The starting design is a helical minibinder of 72 residues that rests its first two helices against a histidine phosphatase family protein from Alphaproteobacteria.

Target sequence: MKTLLLLRHAKSDWSDGSLNDKHRPLGPRGRYAAPMMGSYMKSQNYAPQLILCSSARRTTETLDLIKPFLRADAQLRYEDALYLAEPEQLLERLNWIDDEVASAMLIGHNPGMEQLAHLLARAPKSAQEKLRNAQMAEKFPTAALAVLTFQAETWGELRPGKGALVDFMRPKDLDGVESD

Starting binder: SDMTPAEAEEERRHRHRVLMIKETQYAEKRYGAASALAQRLRGLYEEHKGQDAATLERVLAEMRRLREAADQ

Here is the predicted structure of the unmutated complex.
Amino acid sequence: MKTLLLLRHAKSDWSDGSLNDKHRPLGPRGRYAAPMMGSYMKSQNYAPQLILCSSARRTTETLDLIKPFLRADAQLRYEDALYLAEPEQLLERLNWIDDEVASAMLIGHNPGMEQLAHLLARAPKSAQEKLRNAQMAEKFPTAALAVLTFQAETWGELRPGKGALVDFMRPKDLDGVESD
Amino acid sequence: SDMTPAEAEEERRHRHRVLMIKETQYAEKRYGAASALAQRLRGLYEEHKGQDAATLERVLAEMRRLREAADQ
């Protein structure tokens, strides 16, 4: 079984209109939400062995803020090719994950992240899976986490429509995050 | 099975693509990602990954020959 965590970067600071997009930092709401999502991941025992992170400032800052809640020996990979990548490019990257890795996290950007999640998700088989898919289809906001599981021996076998959406969590679903 | 010819072709392409990835990953681990073998296998994958199943089968056989020769 392979477990994939899809995390959209936390909310950016848009106050400085002169910044190149890739260098846009997290805003105060994003800096608050990211540790809350990290704490949630720890509470669920989501401990990815590999983290693939876009090289943009907002994704790397998101990772910095969640890192204390993750396993200390997680392998961290910062990759330019993940910046604003299309879902097919993201899936290609996932297909190259070492098969010894049982769980991996991808930290990236929309629309590619939400499109990848929808691409990989199977037709839901339970009422709870249906509810999670409906919540994800409604929106994939900043700092949202989707967790998919695959009945696969290798990451190369990951393909469209084969992932079970076992969790979808948003900052607003955690106490106090959206009500600032 | 009830699979169409196009679906059967896509299943074969997928299987060959997975095996091409595994050959390349083996070489990267065994000889290093910067090694001539690993770079050659990655290049063969990137060049051919979108081609038909028969072509991918032939390319996979070549990748295996190169890797097996290096293992000796």
């Amino acid at each position: 079984m392979k477990t994939l965590l899809l995390l959209r970067h936390a909310k950016s600071d848009w106050s400085d209109g002169s910044l190149n997009d890739k260098h846009r930092p997290l805003g105060p709401r994003g800096r608050y939400a990211a540790p809350m999502m990290g704490s949630y991941m720890k509470s669920q025992n989501y401990a990815p062995q590999l983290i693939l992170c876009s090289s943009a400032r907002r994704t790397t800052e998101t990772l910095d803020l969640i890192k204390p809640f993750l396993r200390a020996d997680a392998q961290l990979r910062y990759e330019d090719a993940l910046y604003l990548a299309e879902p097919e490019q993201l899936l290609e990257r996932l297909n190259w994950i070492d098969d010894e890795v049982a769980s991996a996290m991808l930290i990236g950007h929309n629309p590619g992240m939400e499109q990848l999640a929808h691409l990989l998700a199977r037709a839901p088989k339970s009422a709870q899976e249906k509810l999670r898919n409906a919540q994800m289809a409604e929106k994939f906001p900043t700092a949202a986490l989707a967790v998919l599981t695959f009945q696969a021996e290798t990451w190369g076998e990951l393909r469209p429509g084969k992932g079970a959406l076992v969790d979808f969590m948003r900052p607003k679903d955690l106490d106090g995050v959206e009500s600032d | 099975s009830d699979m169409t010819p196009a679906e059967a072709e896509e299943e074969r392409r997928h299987r060959h693509r997975v095996l091409m990835i595994k050959e390349t990953q083996y070489a990267e681990k065994r000889y290093g990602a910067a090694s001539a073998l690993a770079q050659r296998l990655r290049g063969l994958y990137e060049e051919h990954k979108g081609q038909d199943a028969a072509t991918l089968e032939r390319v996979l056989a070549e990748m295996r020959r190169l890797r097996e020769a290096a293992d000796q």

Binder residues I21, T24, Q25, R42 and Y45 surround the target's W96. The binder's R17, K22, K29 and K49 form salt bridges with nearby acidic side chains, while its E11 pairs with target R159. Every structure and binding effect described here is computed, not measured. Each mutant is made from the current lead, initially this design.

## Mutant 1

I21->V/Y45->L makes predicted binding much weaker. Both original side chains lie against target W96, and Y45 also hydrogen-bonds to target E92. The mutant has no reliable pose, but smaller side chains and a missing hydroxyl plausibly undermine both interactions.

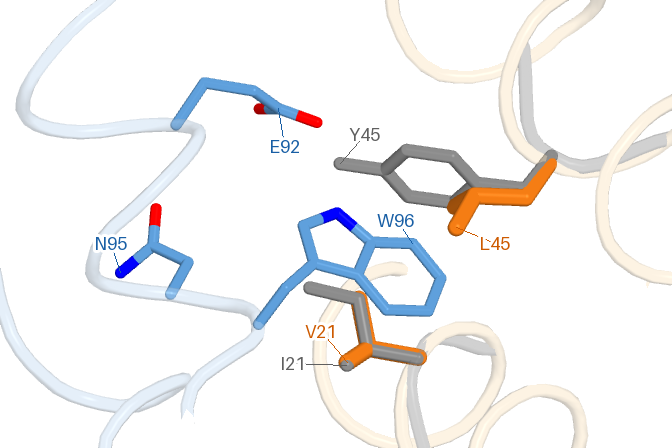
I21->V/Y45->L laid onto the earlier pose, with old side chains gray, new ones orange, and target E92, N95 and W96 blue. In every panel, a dashed line is a polar contact in that particular model; some don't hold up in repeat predictions, and the text doesn't count them.

## Mutant 2

With V18->H/K22->N in place, predicted binding falls sharply. In the lead, V18 rests on target G156 and K22 pairs with target D99. The mutant cannot be placed confidently; added bulk, lost charge or both may be responsible.

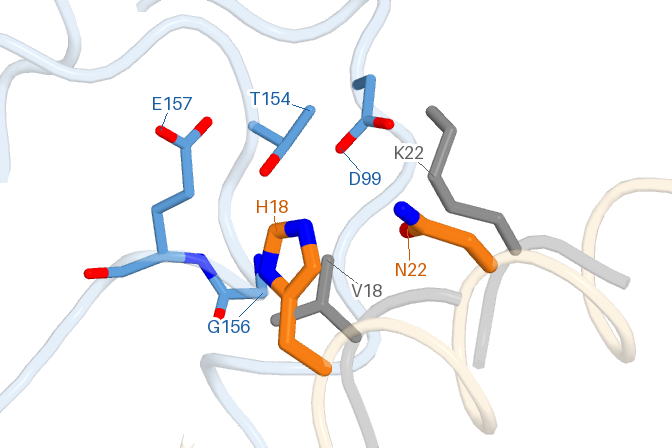
V18->H/K22->N beside target D99, T154, G156 and E157.

## Mutant 3

I21->A/K22->Y brings a large loss of predicted affinity. No dependable pose emerges. Alanine offers target W96 less surface than isoleucine, and tyrosine cannot replace the salt bridge to target D99, so either mutation could be costly.

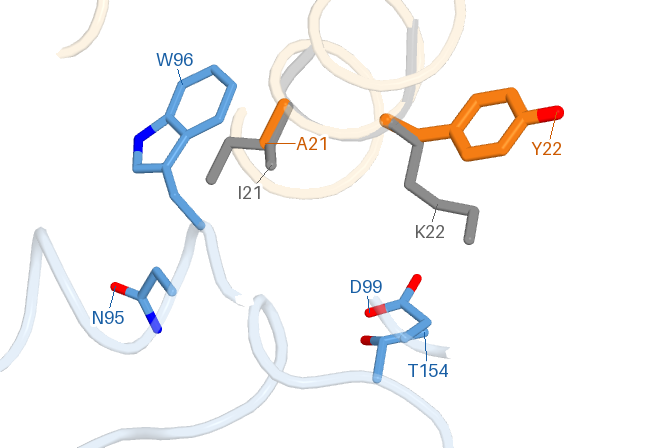
I21->A/K22->Y overlaid on the earlier pose, near target W96 and D99.

## Mutant 4

Per the model, binding after R17->Q/V18->R moves far below the current lead's. Q17 keeps neither arginine's salt bridge to target E92 nor its hydrogen bond to target N95. R18 reaches target E157 as well as G156, but binder H14 loses its hold on E157. The new packing apparently cannot offset these losses.

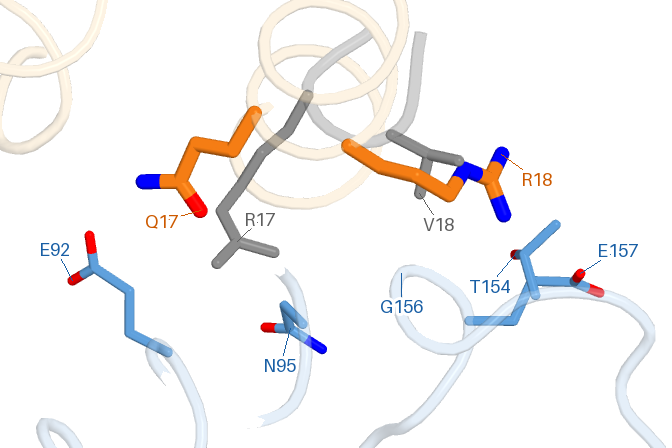
R17->Q/V18->R with target E92, N95, G156 and E157.

## Mutant 5

R42->T makes modelled binding much weaker. Arginine lies against target W96, whereas threonine finds no lasting contact. This single mutation suggests that reach matters: a short, branched side chain cannot span the distance from the second helix to the indole ring.

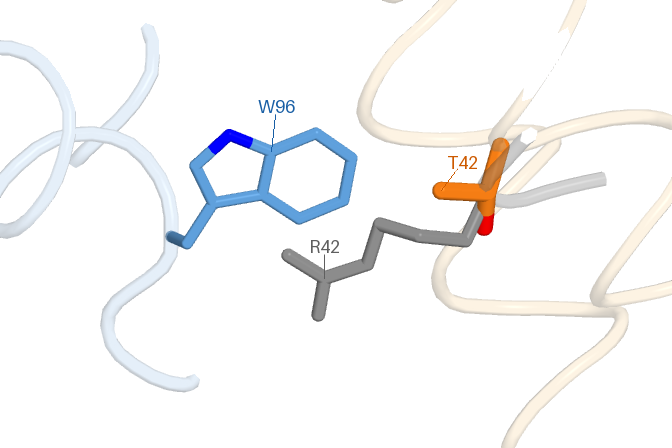
R42->T beside target W96.

## Mutant 6

With H14->D in place, predicted binding falls steeply. Histidine sits against target E157 and R159; the mutant adopts a different pose, where D14 pairs with target R8. A carboxylate may be unwelcome beside E157, and a salt bridge gained elsewhere need not mean a better interface.

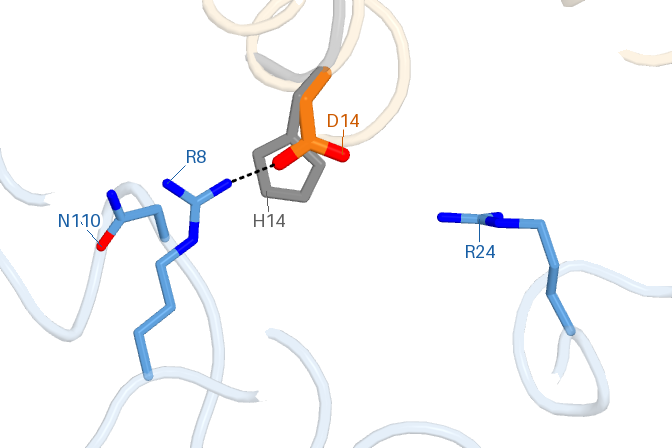
H14->D with the old binder laid onto the new pose, near target R8, R24 and N110.

## Mutant 7

E11->R/K29->R yields a large loss of predicted affinity. The salt bridge from position 11 to target R159 becomes a meeting of positive charges, and R29 only grazes target D98, lysine's former partner. Binder K22 gains contact with target T154. Repulsion is a likely cause, though the lost pairing at 29 may contribute.

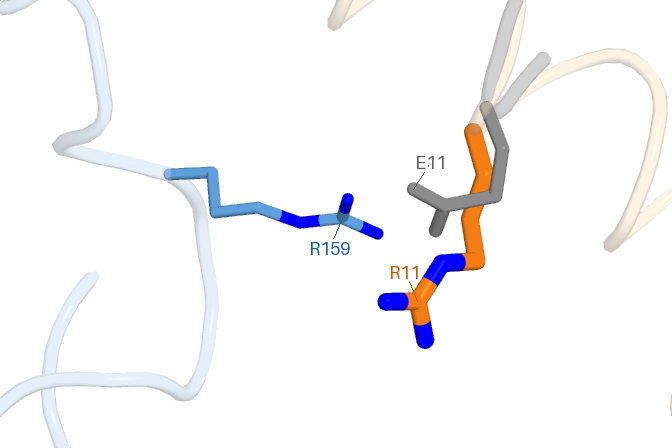
E11->R beside target R159.

## Mutant 8

After E10->R/R17->M, computed binding moves downward. Position 10 loses a marginal contact with target R159, and methionine gives up arginine's bonds to target E92 and N95, probably the greater cost. Other binder contacts shift: H14 trades packing on target E157 for a hydrogen bond to the G156 backbone, and K49 replaces Y45 in packing against E92.

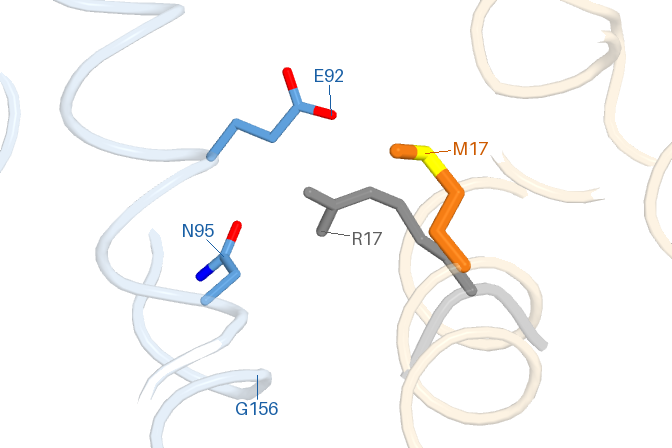
R17->M with target E92, N95 and G156.

## Mutant 9

R42->G makes predicted binding far weaker. The side chain covering target W96 disappears, and the pose becomes uncertain. Glycine may also loosen the helix, but the threonine result points to lost packing as a shared cause.

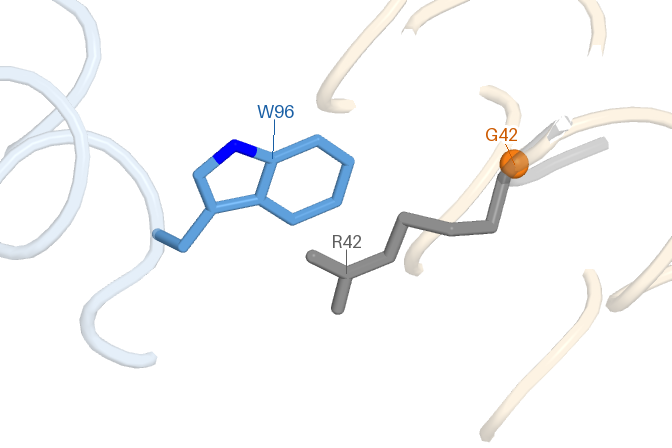
R42->G beside target W96.

## Mutant 10

With R17->H/R42->V in place, expected binding falls a long way. The original arginines engage target E92, N95 and W96, and the mutant has no trustworthy pose. Both replacements are shorter and largely neutral, so they probably lack the necessary reach or charge.

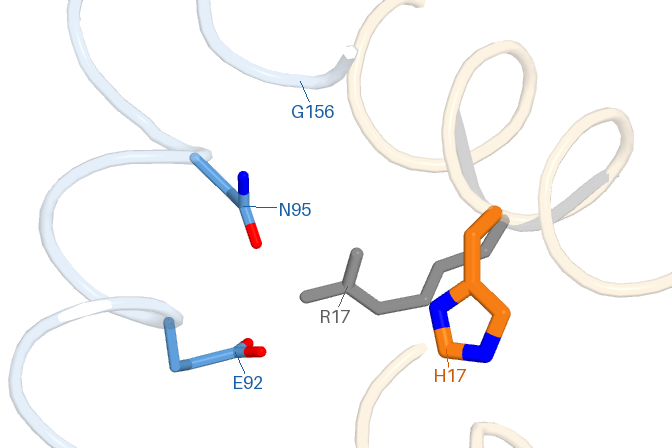
R17->H laid onto the earlier pose, with target E92, N95 and G156.

## Mutant 11

E11->D/E46->A leaves predicted affinity near parity. Aspartate preserves the salt bridge to target R159, suggesting that charge matters more than length there. Alanine removes an acid from beside target E92 without evident net benefit. Neither mutation is kept.

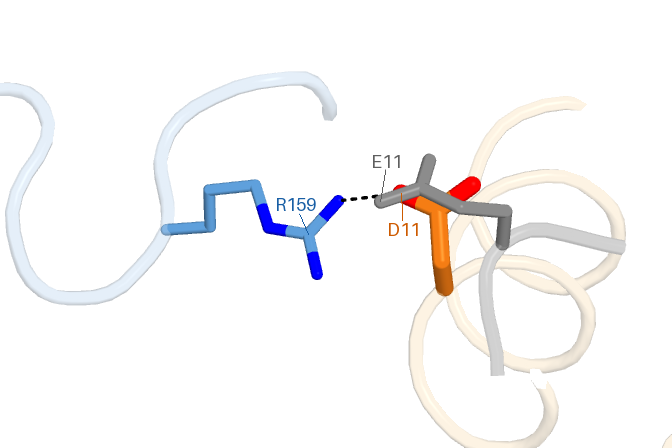
E11->D beside target R159.

## Mutant 12

Per the model, R17->Q/Q25->E moves binding sharply downward. In the lead, Q25 lies against target W96 and hydrogen-bonds to its backbone, while R17 pairs with target E92. The mutant's placement is unresolved, but removing a positive charge and adding a negative one probably suits this acidic surface poorly.

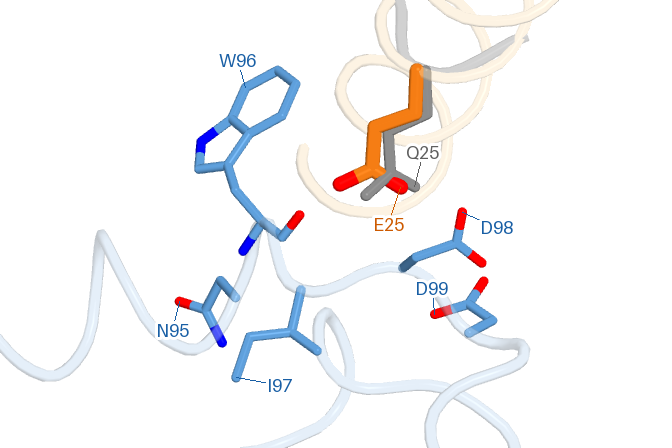
Q25->E overlaid on the earlier pose, with target N95, W96, I97, D98 and D99.

## Mutant 13

E28->Q makes predicted binding stronger. Glutamate has no persistent target contact, and glutamine merely brushes target W96, while binder V18 loses contact with target G156. These contacts hardly explain the gain; shedding negative charge near an acidic surface may. This mutant becomes the current lead.

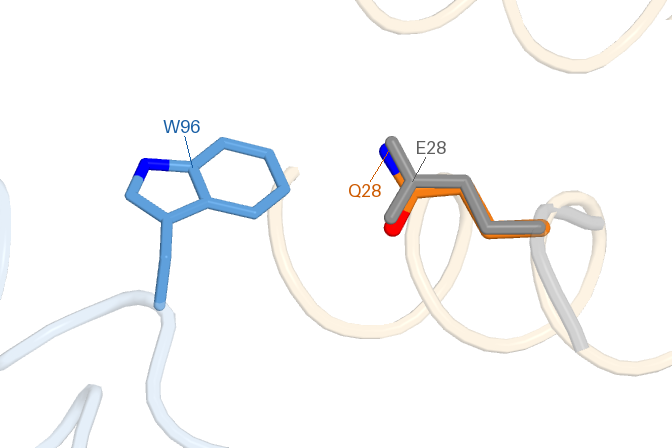
E28->Q beside target W96.

## Mutant 14

With E57->R in place, modelled binding stays about level. Neither side chain at this third-helix position steadily engages the target, which probably explains why reversing the charge matters little. The mutation is not kept.

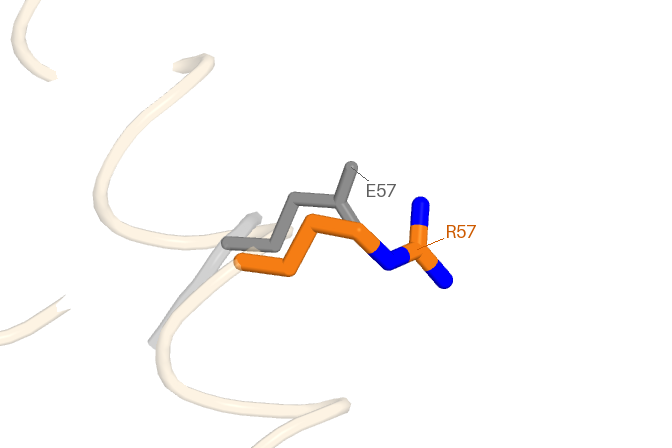
E57->R, with no target residue close enough to be drawn.

## Mutant 15

K29->E brings a loss of predicted affinity. In the current lead, K29 pairs with target E100 rather than D98. Glutamate places a negative charge beside that same residue, presumably turning attraction into repulsion.

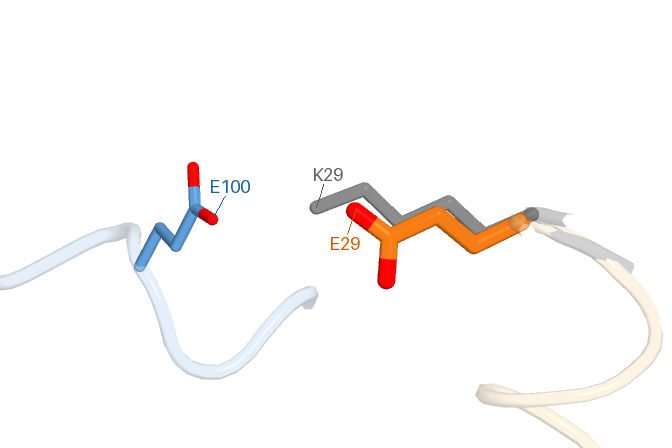
K29->E beside target E100.

## Mutant 16

Relative to the current lead, computed binding after M3->L/E46->D moves upward. Position 3, in a loop, has no regular target contact before or after. D46 remains near the like charge of target E92, and binder K22 loses its salt bridge to target D99. The contacts do not explain the improvement, and neither mutation can be credited alone. Both join Q28 in the new lead.

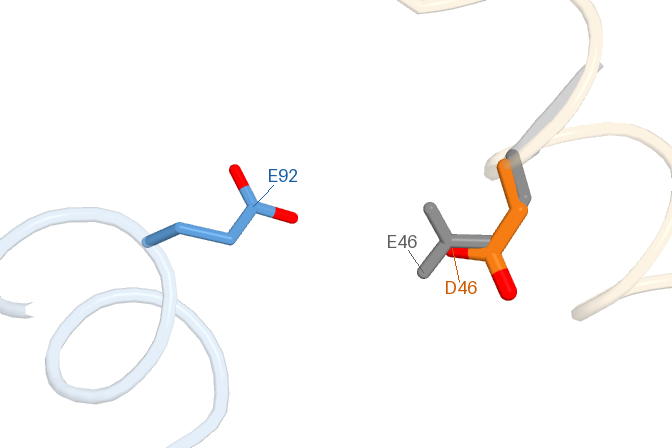
E46->D beside target E92.

## Mutant 17

E10->L/K29->I makes predicted binding much weaker. In this lead, E10 skims target R159 and K29 again pairs with target D98. The mutant finds no convincing pose. Hydrophobic side chains cannot complement those charges, and the missing lysine is plausibly the larger loss.

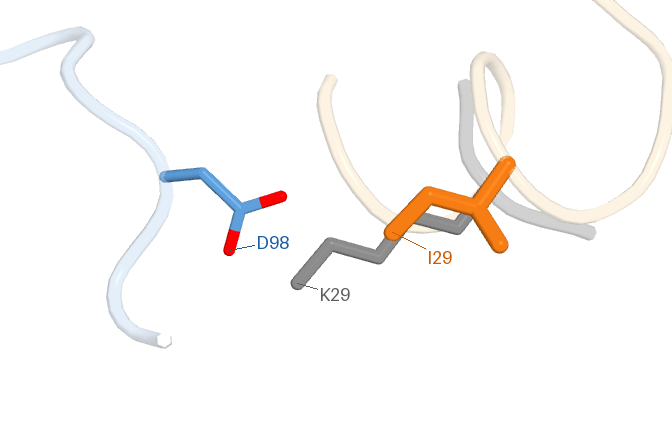
K29->I beside target D98.

## Mutant 18

With E10->D in place, predicted binding stays roughly level. A glancing contact with target R159 becomes a salt bridge, perhaps adding little because binder E11 already pairs with that arginine. The mutation is not kept.

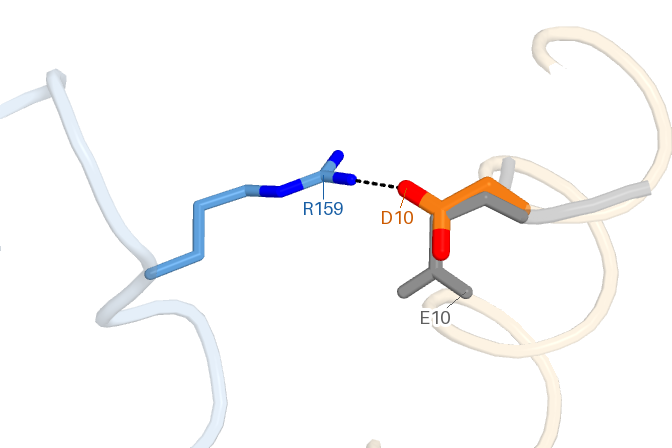
E10->D beside target R159.

## The resulting design

The best design overall is mutant 16, which carries M3->L/E28->Q/E46->D. It is predicted to bind better than the start, with a confidently modelled interface.

Final binder: SDLTPAEAEEERRHRHRVLMIKETQYAQKRYGAASALAQRLRGLYDEHKGQDAATLERVLAEMRRLREAADQ

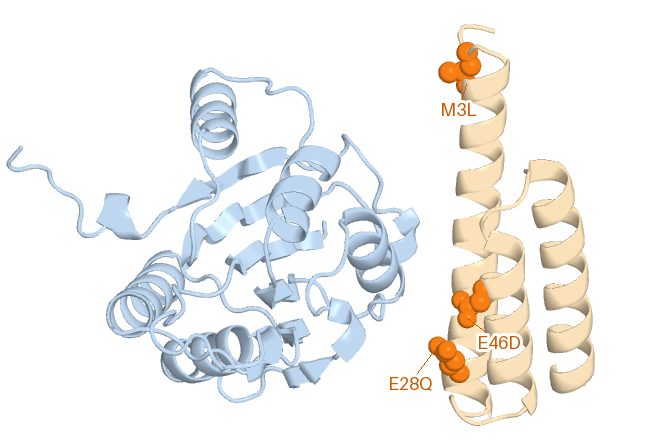
The whole final complex, with the target pale blue, the binder pale orange and side chains that differ from the start as orange spheres.

The predictions favor a binder that encloses target W96 and complements the charges around it. The enclosure uses hydrophobic I21, T24, the amide of Q25, long R42 and aromatic Y45, whose hydroxyl also reaches target E92. Evidence is most direct for R42; positions 21, 25 and 45 change only in double mutants, and 24 is untested.

Around this core, the favored binder has long, positive side chains at 17 and 49 for target E92, lysine at 29 for target D98 or E100, and an acid of either length at 11 for target R159. Histidine at 14 fits against target E157 and R159, and glutamine is preferred to glutamate at 28.

The predictions argue against shortening the side chains around target W96, removing the arginine at binder position 17, or placing acids at binder positions 14 and 29.